# Mutating a minibinder against a Clostridium innocuum aminotransferase-fold enzyme

The target was an aminotransferase class I/II-fold pyridoxal phosphate-dependent enzyme from Clostridium innocuum, possibly a single domain of it.

Target sequence: MDGGEGLAEGFEPLHQCQQKTAQHYLKTQLPELHAVESQATYLLWIDCHVLHPFVDQFCDFLHKEHGLLVSKGSAYGKSGEDFIRINIACPNALMRTGLKRLSKGYRAFTKQFSECR

Starting design, a 63-residue minibinder: MSDEERYKRMTLAKGFSEEEAEEGARELKEALDSGNFEMFKRVMKKYPGLFEALLADQAAAAN

Backbone model:
Amino acid sequence: MDGGEGLAEGFEPLHQCQQKTAQHYLKTQLPELHAVESQATYLLWIDCHVLHPFVDQFCDFLHKEHGLLVSKGSAYGKSGEDFIRINIACPNALMRTGLKRLSKGYRAFTKQFSECR
Amino acid sequence: MSDEERYKRMTLAKGFSEEEAEEGARELKEALDSGNFEMFKRVMKKYPGLFEALLADQAAAAN
Repeated sequence: MDGGEGLAEGFEPLHQCQQKTAQHYLKTQLPELHAVESQATYLLWIDCHVLHPFVDQFCDFLHKEHGLLVSKGSAYGKSGEDFIRINIACPNALMRTGLKRLSKGYRAFTKQFSECR
Repeated sequence: MSDEERYKRMTLAKGFSEEEAEEGARELKEALDSGNFEMFKRVMKKYPGLFEALLADQAAAAN
């Protein structure tokens, strides 16, 4: 599918741009979680090991409390248990909304365990 | 160092007694090893500040 610079650029740059946007957002707004590049350009894998072993509970919380459905990495066995997957084959504005929900959901999830000031 | 010893040090660093830290470490280890989220929530309420220490420890172990 790499038939020329223009063709490859037209297909790959859209998802690469979304990947870069998501990575930048996480680095600046949610540095505790780490986006990893995946071989599938439509998918964003996020390392949530700081929440180990409760990443599945985090996913359930995101869905129930913040309306954000992510794929549980645990579906791929023990090696994936600390990862979540987000489909970024969507308009940029929708992706940014999802990233904001992810950030707010993470803060709300961890606030359950934080000492009150 | 063992996980339990690390958890004890975390608990001590938050100002709990030696006895409290020994119990807290045992409870935290059990919750994490078993994946018992309800138990984990109870442990974190029992030992205010312990979650922040655990979060920092897990982040420092980041690959």

The binder sat mainly on its third and fourth helices. From helix 3, F37, F40, K41 and M44 covered an aromatic target patch formed by F54, F109 and F113, with helix 2 contributing L32 at the edge. Helix 4 ran from the target's T110 and S114 across to its V50 and H49. All structures and outcomes here were computed, with each verdict resting on prediction and none on experiment.

## Round 1

A31I, F40Y and E52Q came first. A31 had grazed target F54, F40 had rested against target F54 and F113, and E52 had hydrogen-bonded to target S114. The variant scored far below the starting design and could not be placed confidently. Burying a hydroxyl between phenylalanines may have been costly, though no mutation was isolated.

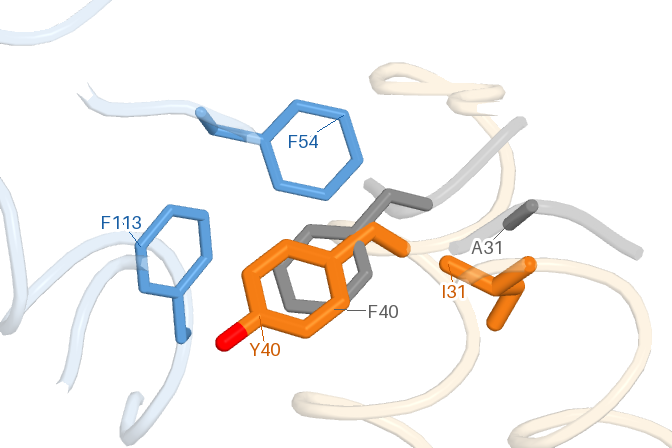
Binder F40Y and A31I near target F54 and F113, with old side chains gray, new ones orange and target residues blue. In every panel, a dashed line is a polar contact in that particular model; the text counts only contacts that most of the models share.

## Round 2

K41Q and M44A changed two residues lying against target F113, while E52N shortened the partner of target S114. This combination scored below the start. All three positions kept their contacts, and binder F16 reached target R117, so the contacts leave the drop unexplained.

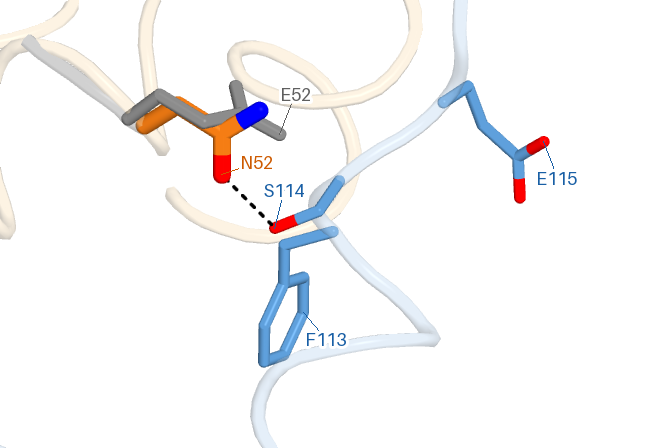
Binder E52N beside target F113, S114 and E115.

## Round 3

E52M replaced the glutamate bonded to target S114, and A59R enlarged an alanine that skimmed target H49 and V50. The pair scored below the start. R59 formed a salt bridge with target E32, but M52 merely touched S114, and binder Q58 lost its backbone hydrogen bond to H49. The lost bonds may have outweighed the new charge pair.

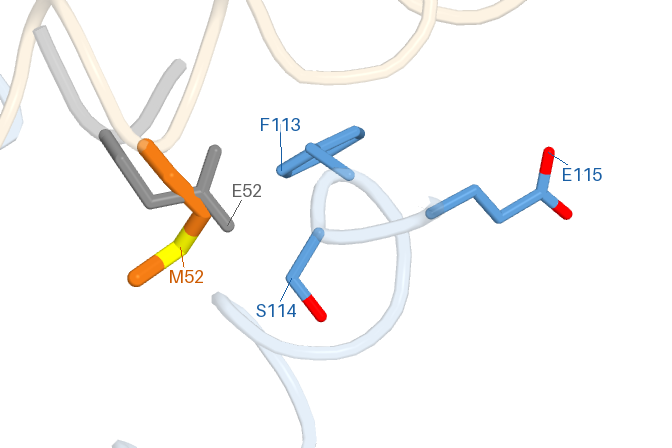
Binder E52M with target F113, S114 and E115.

## Round 4

Next came L32I, G35V and F51Q. L32 had leaned on target P53 and F54, which the loop residue G35 only brushed, and F51 had covered target T110 and F113. The result scored far below the start, with no dependable binding mode. Valine may have strained the loop, or glutamine may have been too polar beside F113.

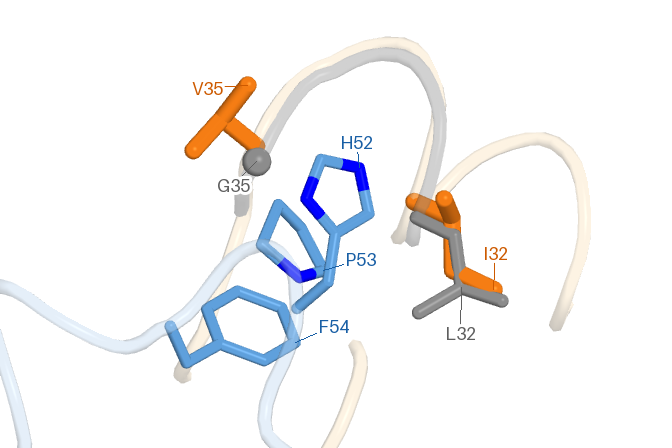
Binder G35V and L32I, overlaid on the earlier pose, near target H52, P53 and F54.

## Round 5

F40L removed a ring touching target F54 and F113, while K41F added one where lysine had met F113. Together they scored far below the start. Both positions kept their partners, and binder L55 gained target T110. The contacts offer no explanation, although leucine might fill the phenylalanine's space poorly.

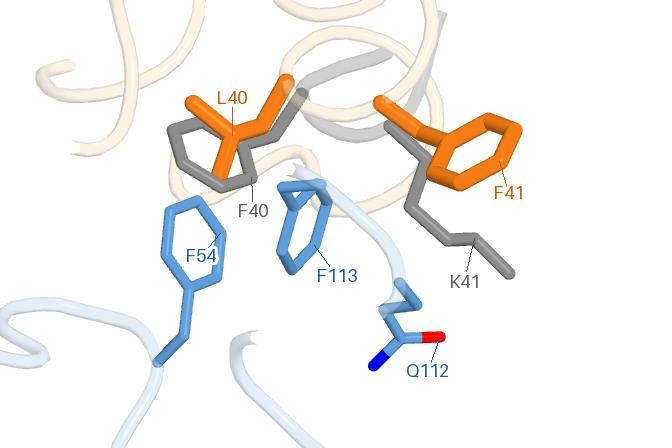
Binder F40L and K41F against target F54, Q112 and F113.

## Round 6

F40R, P48L and A62G altered a ring contacting target F54 and F113, a loop proline just reaching target E115, and an alanine on target H49. The design scored far below the start, and its placement was uncertain. A charge within the aromatic patch is a plausible cause, as is a loosened backbone.

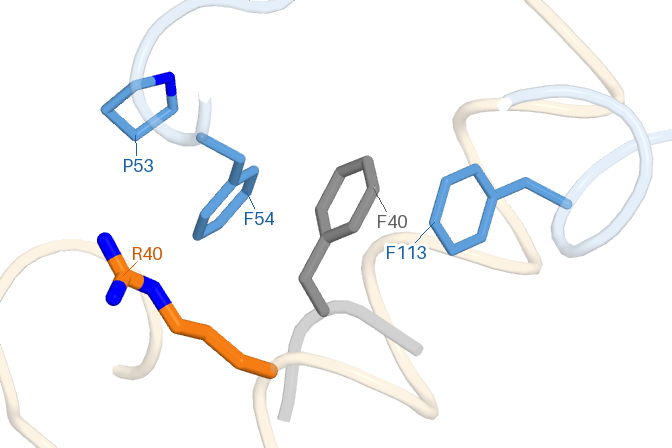
Binder F40R, superposed on the earlier pose, with target P53, F54 and F113.

## Round 7

F37R was paired with A59L. F37 had contacted target F54, Q57, F109 and F113, whereas A59 hardly met target H49 and V50. This variant scored far below the start and found no convincing position. The likelier culprit was arginine, which would bring charge into mostly nonpolar surroundings.

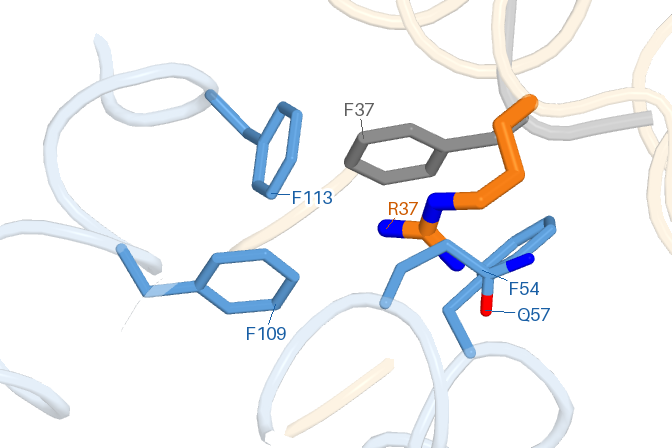
Binder F37R, placed on the earlier pose, among target F54, Q57, F109 and F113.

## Round 8

M44D and F51M changed two neighbours of target F113, with F51 also touching target T110. They scored far below the start, leaving no reliable complex. Aspartate is a poor partner for a phenyl ring and weak at supporting helices, but its effect was not separated from the methionine's.

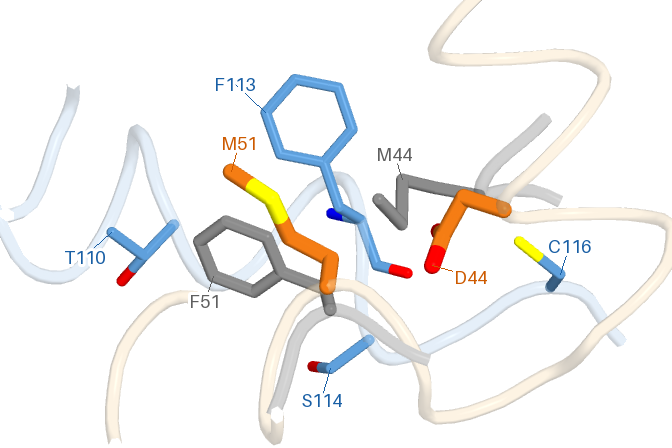
Binder F51M and M44D near target T110, F113, S114 and C116.

## Round 9

F51Y added a hydroxyl to the ring on target T110 and F113, and A62G removed the methyl on target H49. The pair scored far below the start. Y51 traded T110 for target S114, and G62 held no lasting contact. Binder E52 and Q58 lost their respective hydrogen bonds to S114 and H49, and L55 left target V50, suggesting that helix 4 had shifted.

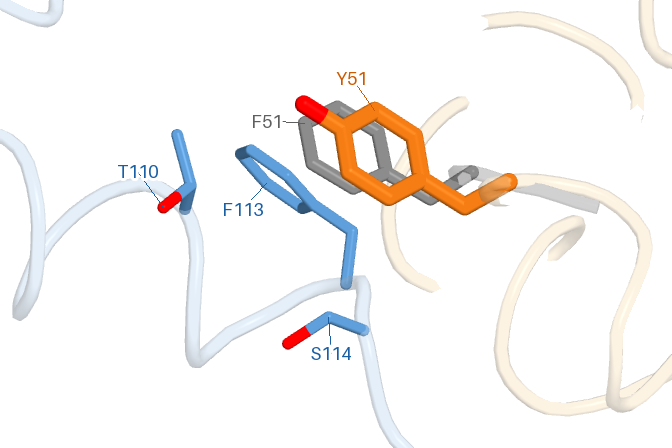
Binder F51Y beside target T110, F113 and S114.

## Round 10

F37E replaced the ring amid target F54, Q57, F109 and F113, while E52F replaced the hydrogen-bond partner of target S114. The exchange scored far below the start, without a trustworthy pose. Stripping water from a carboxylate among phenylalanines would probably be expensive.

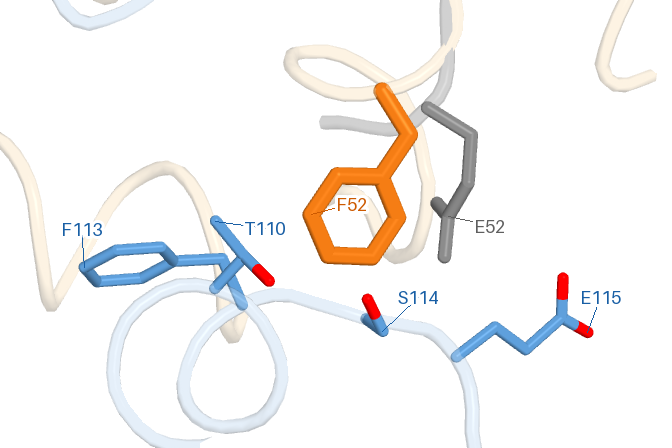
Binder E52F, overlaid on the earlier pose, near target T110, F113, S114 and E115.

## Round 11

This round combined E19K, E52P and Q58R. E19 had no regular target partner, E52 had bonded to target S114, and Q58 had touched target V50 while bonding to target H49 and H52. The variant scored above the start and became the running best, carrying all three mutations forward.

R58 lay against V50 and H52 and hydrogen-bonded to both backbones. P52 touched S114 without a hydrogen bond, showing that bond to be dispensable here, and K19 made no steady contact. Arginine's reach and multiple donors suit exposed backbone carbonyls, though the gain cannot be assigned to it alone.

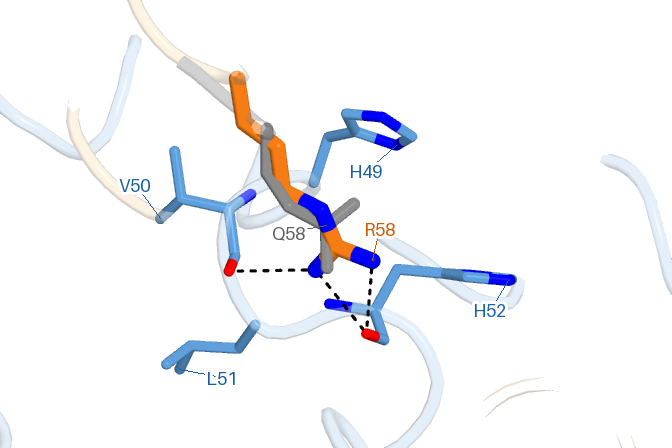
Binder Q58R alongside target H49, V50, L51 and H52.

## Round 12

N36K, F37H and R58Y followed. N36 had brushed target F54, F37 had occupied the aromatic patch, and R58 had held the backbone of target V50 and H52. The trio scored far below the running best and could not be positioned reliably. Histidine is more polar than phenylalanine and tyrosine lacks arginine's multiple donors, so both sites may have suffered.

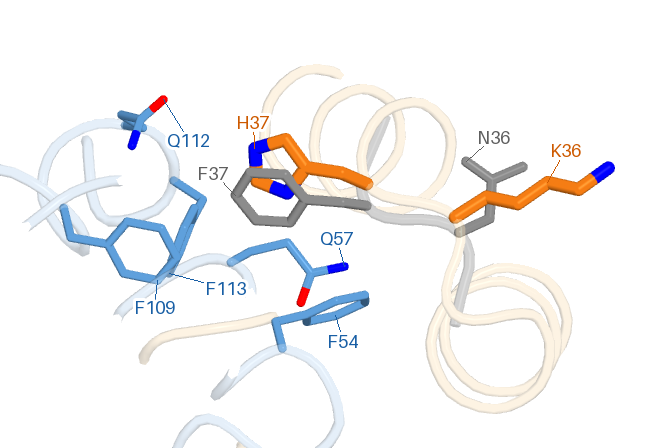
Binder F37H and N36K, set on the earlier pose, near target F54, Q57, F109 and F113.

## Round 13

F40I changed the ring on target F54 and F113, and R58Q restored glutamine where arginine had bonded to target V50 and H52. This scored far below the running best, with no clear binding mode. Glutamine had allowed a pose in the starting design, which casts more suspicion on the branched isoleucine.

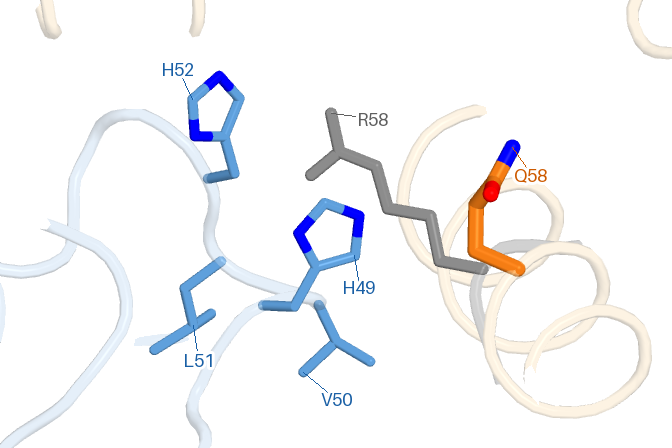
Binder R58Q, superposed on the earlier pose, beside target H49, V50, L51 and H52.

## Round 14

F37Y and F40W enlarged two rings on the aromatic patch, while P48D replaced a proline now resting on target C116 and R117. The design scored far below the running best and lacked a credible pose. Tryptophan may have crowded the patch, or the loop may have needed proline's rigidity.

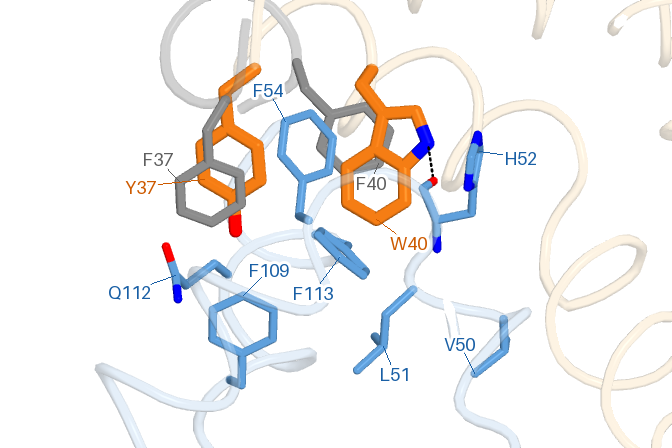
Binder F37Y and F40W with target residues including F54, F109 and F113.

## Round 15

L32M, F40Y and L55D came together. L32 had lightly touched target H52, P53 and F54, F40 had met target F54 and F113, and L55 had covered target V50. They scored far below the running best, and no confident complex emerged. Placing a carboxylate against valine, or a hydroxyl among the rings, could account for this.

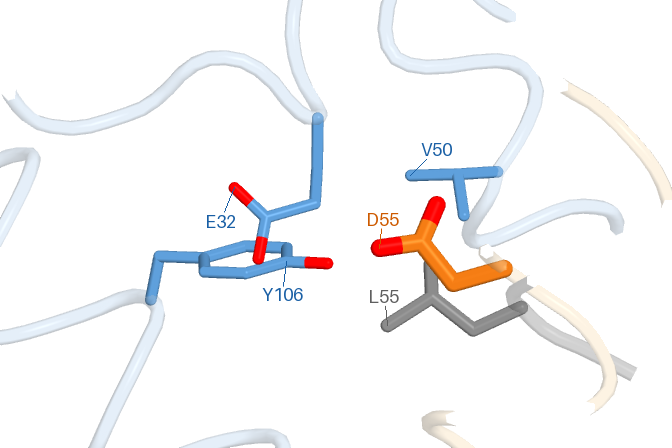
Binder L55D near target E32, V50 and Y106.

## Round 16

F51M returned, this time with A62Y. F51 had been touching target T110, F113 and S114, while A62 no longer had a steady partner. The pair scored above the running best, and both were kept.

M51 retained T110 and F113, Y62 reached target H34 and H49, and binder L32 settled onto target P53. Flexible methionine may have fitted comfortably while tyrosine extended the interface. In hindsight, M44D looks the likelier problem in round 8.

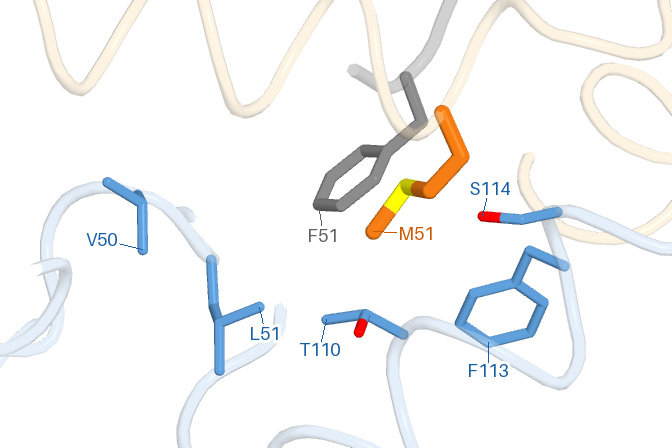
Binder F51M among target V50, L51, T110, F113 and S114.

## Round 17

K41Y, P48F and L55M altered residues that had contacted target F113, target C116, and target V50 and T110, respectively. The variant scored far below the running best, its placement unresolved. Crowding near F113 or loss of the loop proline could have been responsible.

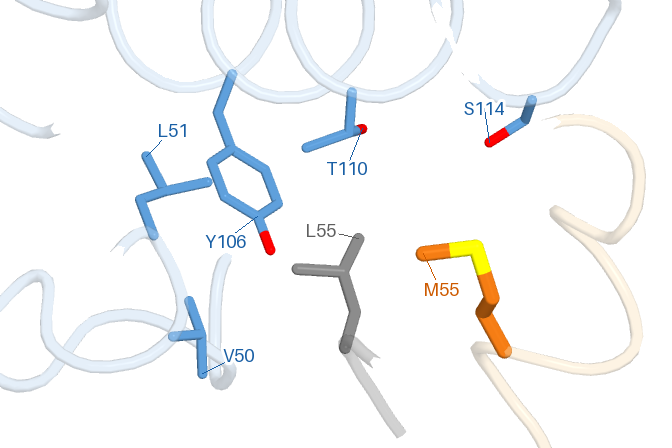
Binder L55M, overlaid on the earlier pose, near target V50, L51, Y106 and T110.

## Round 18

F37Y was tried with L55F. F37 had touched target F54, Q57, F109 and F113, and L55 had lain on target V50 and T110. This design scored above the running best and replaced it.

Y37 kept every partner except F113, and F55 added target L51. Binder K45 now met F113, G49 made a backbone-to-backbone hydrogen bond with it, and P48 reached target E115. Meanwhile, packing was lost between binder L32, M51 and R58 and target P53, T110 and H52, respectively. The larger F55 may have filled the hydrophobic surface better and Y37 may have suited polar Q57, but neither was tested alone.

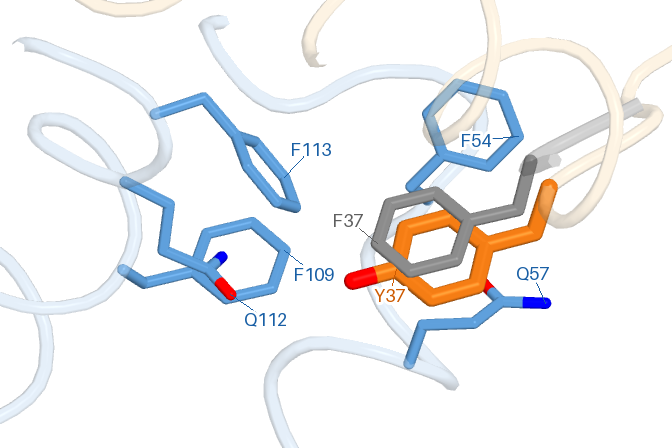
Binder F37Y among target F54, Q57, F109, Q112 and F113.

## Round 19

K45Q changed a lysine on target F113, and M51N changed the methionine now against target F109, Q112 and F113. They scored far below the running best. Q45 still touched F113, while N51 exchanged packing for hydrogen bonds to the backbone of target F109, T110 and Q112. Those bonds probably could not repay the lost hydrophobic contact.

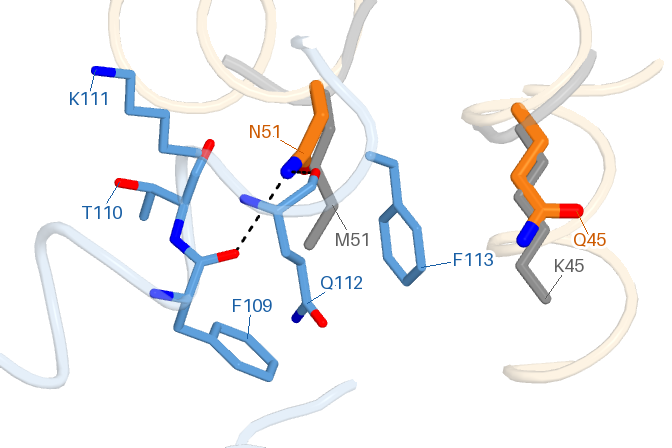
Binder M51N and K45Q beside target F109 through F113.

## The final design and what the target wants

The best design came from round 18. It carried E19K, F37Y, F51M, E52P, L55F, Q58R and A62Y, scored far above the start and had a confidently predicted interface.

Final sequence: MSDEERYKRMTLAKGFSEKEAEEGARELKEALDSGNYEMFKRVMKKYPGLMPALFADRAAAYN

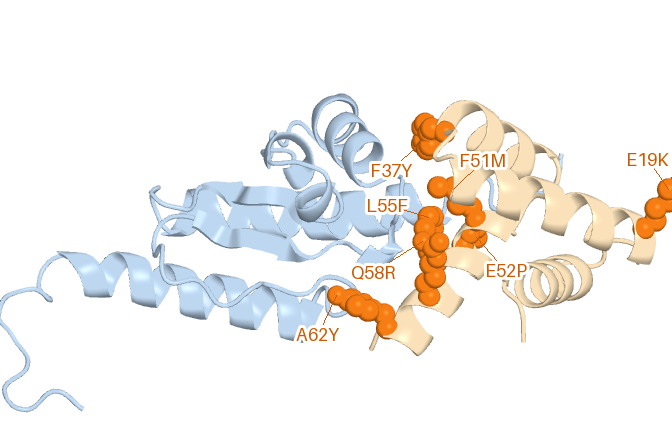
The whole final complex, with the target pale blue, the binder pale orange and side chains differing from the start as orange spheres.

The predictions favor hydrophobic cover over the target's F54, F109 and F113. On the binder, that meant phenylalanine or tyrosine at 37, phenylalanine at 40, methionine at 44 and methionine or phenylalanine at 51, with the long side chains of K41 and K45 flanking F113. In the binder's loop, they favor keeping P48 against target E115 and C116, with G49 bonding to the target backbone.

Along helix 4, the favored combination was proline at 52 beside target S114, phenylalanine at 55 over target V50, L51 and T110, arginine at 58 donating to the backbone of target V50 and H52, and tyrosine at 62 against target H49.

The predictions argue against charges at binder positions 37, 40, 44 and 55, polar groups at 51, and replacing F40 or P48. Because every round changed several residues, these preferences remain inferences from combinations.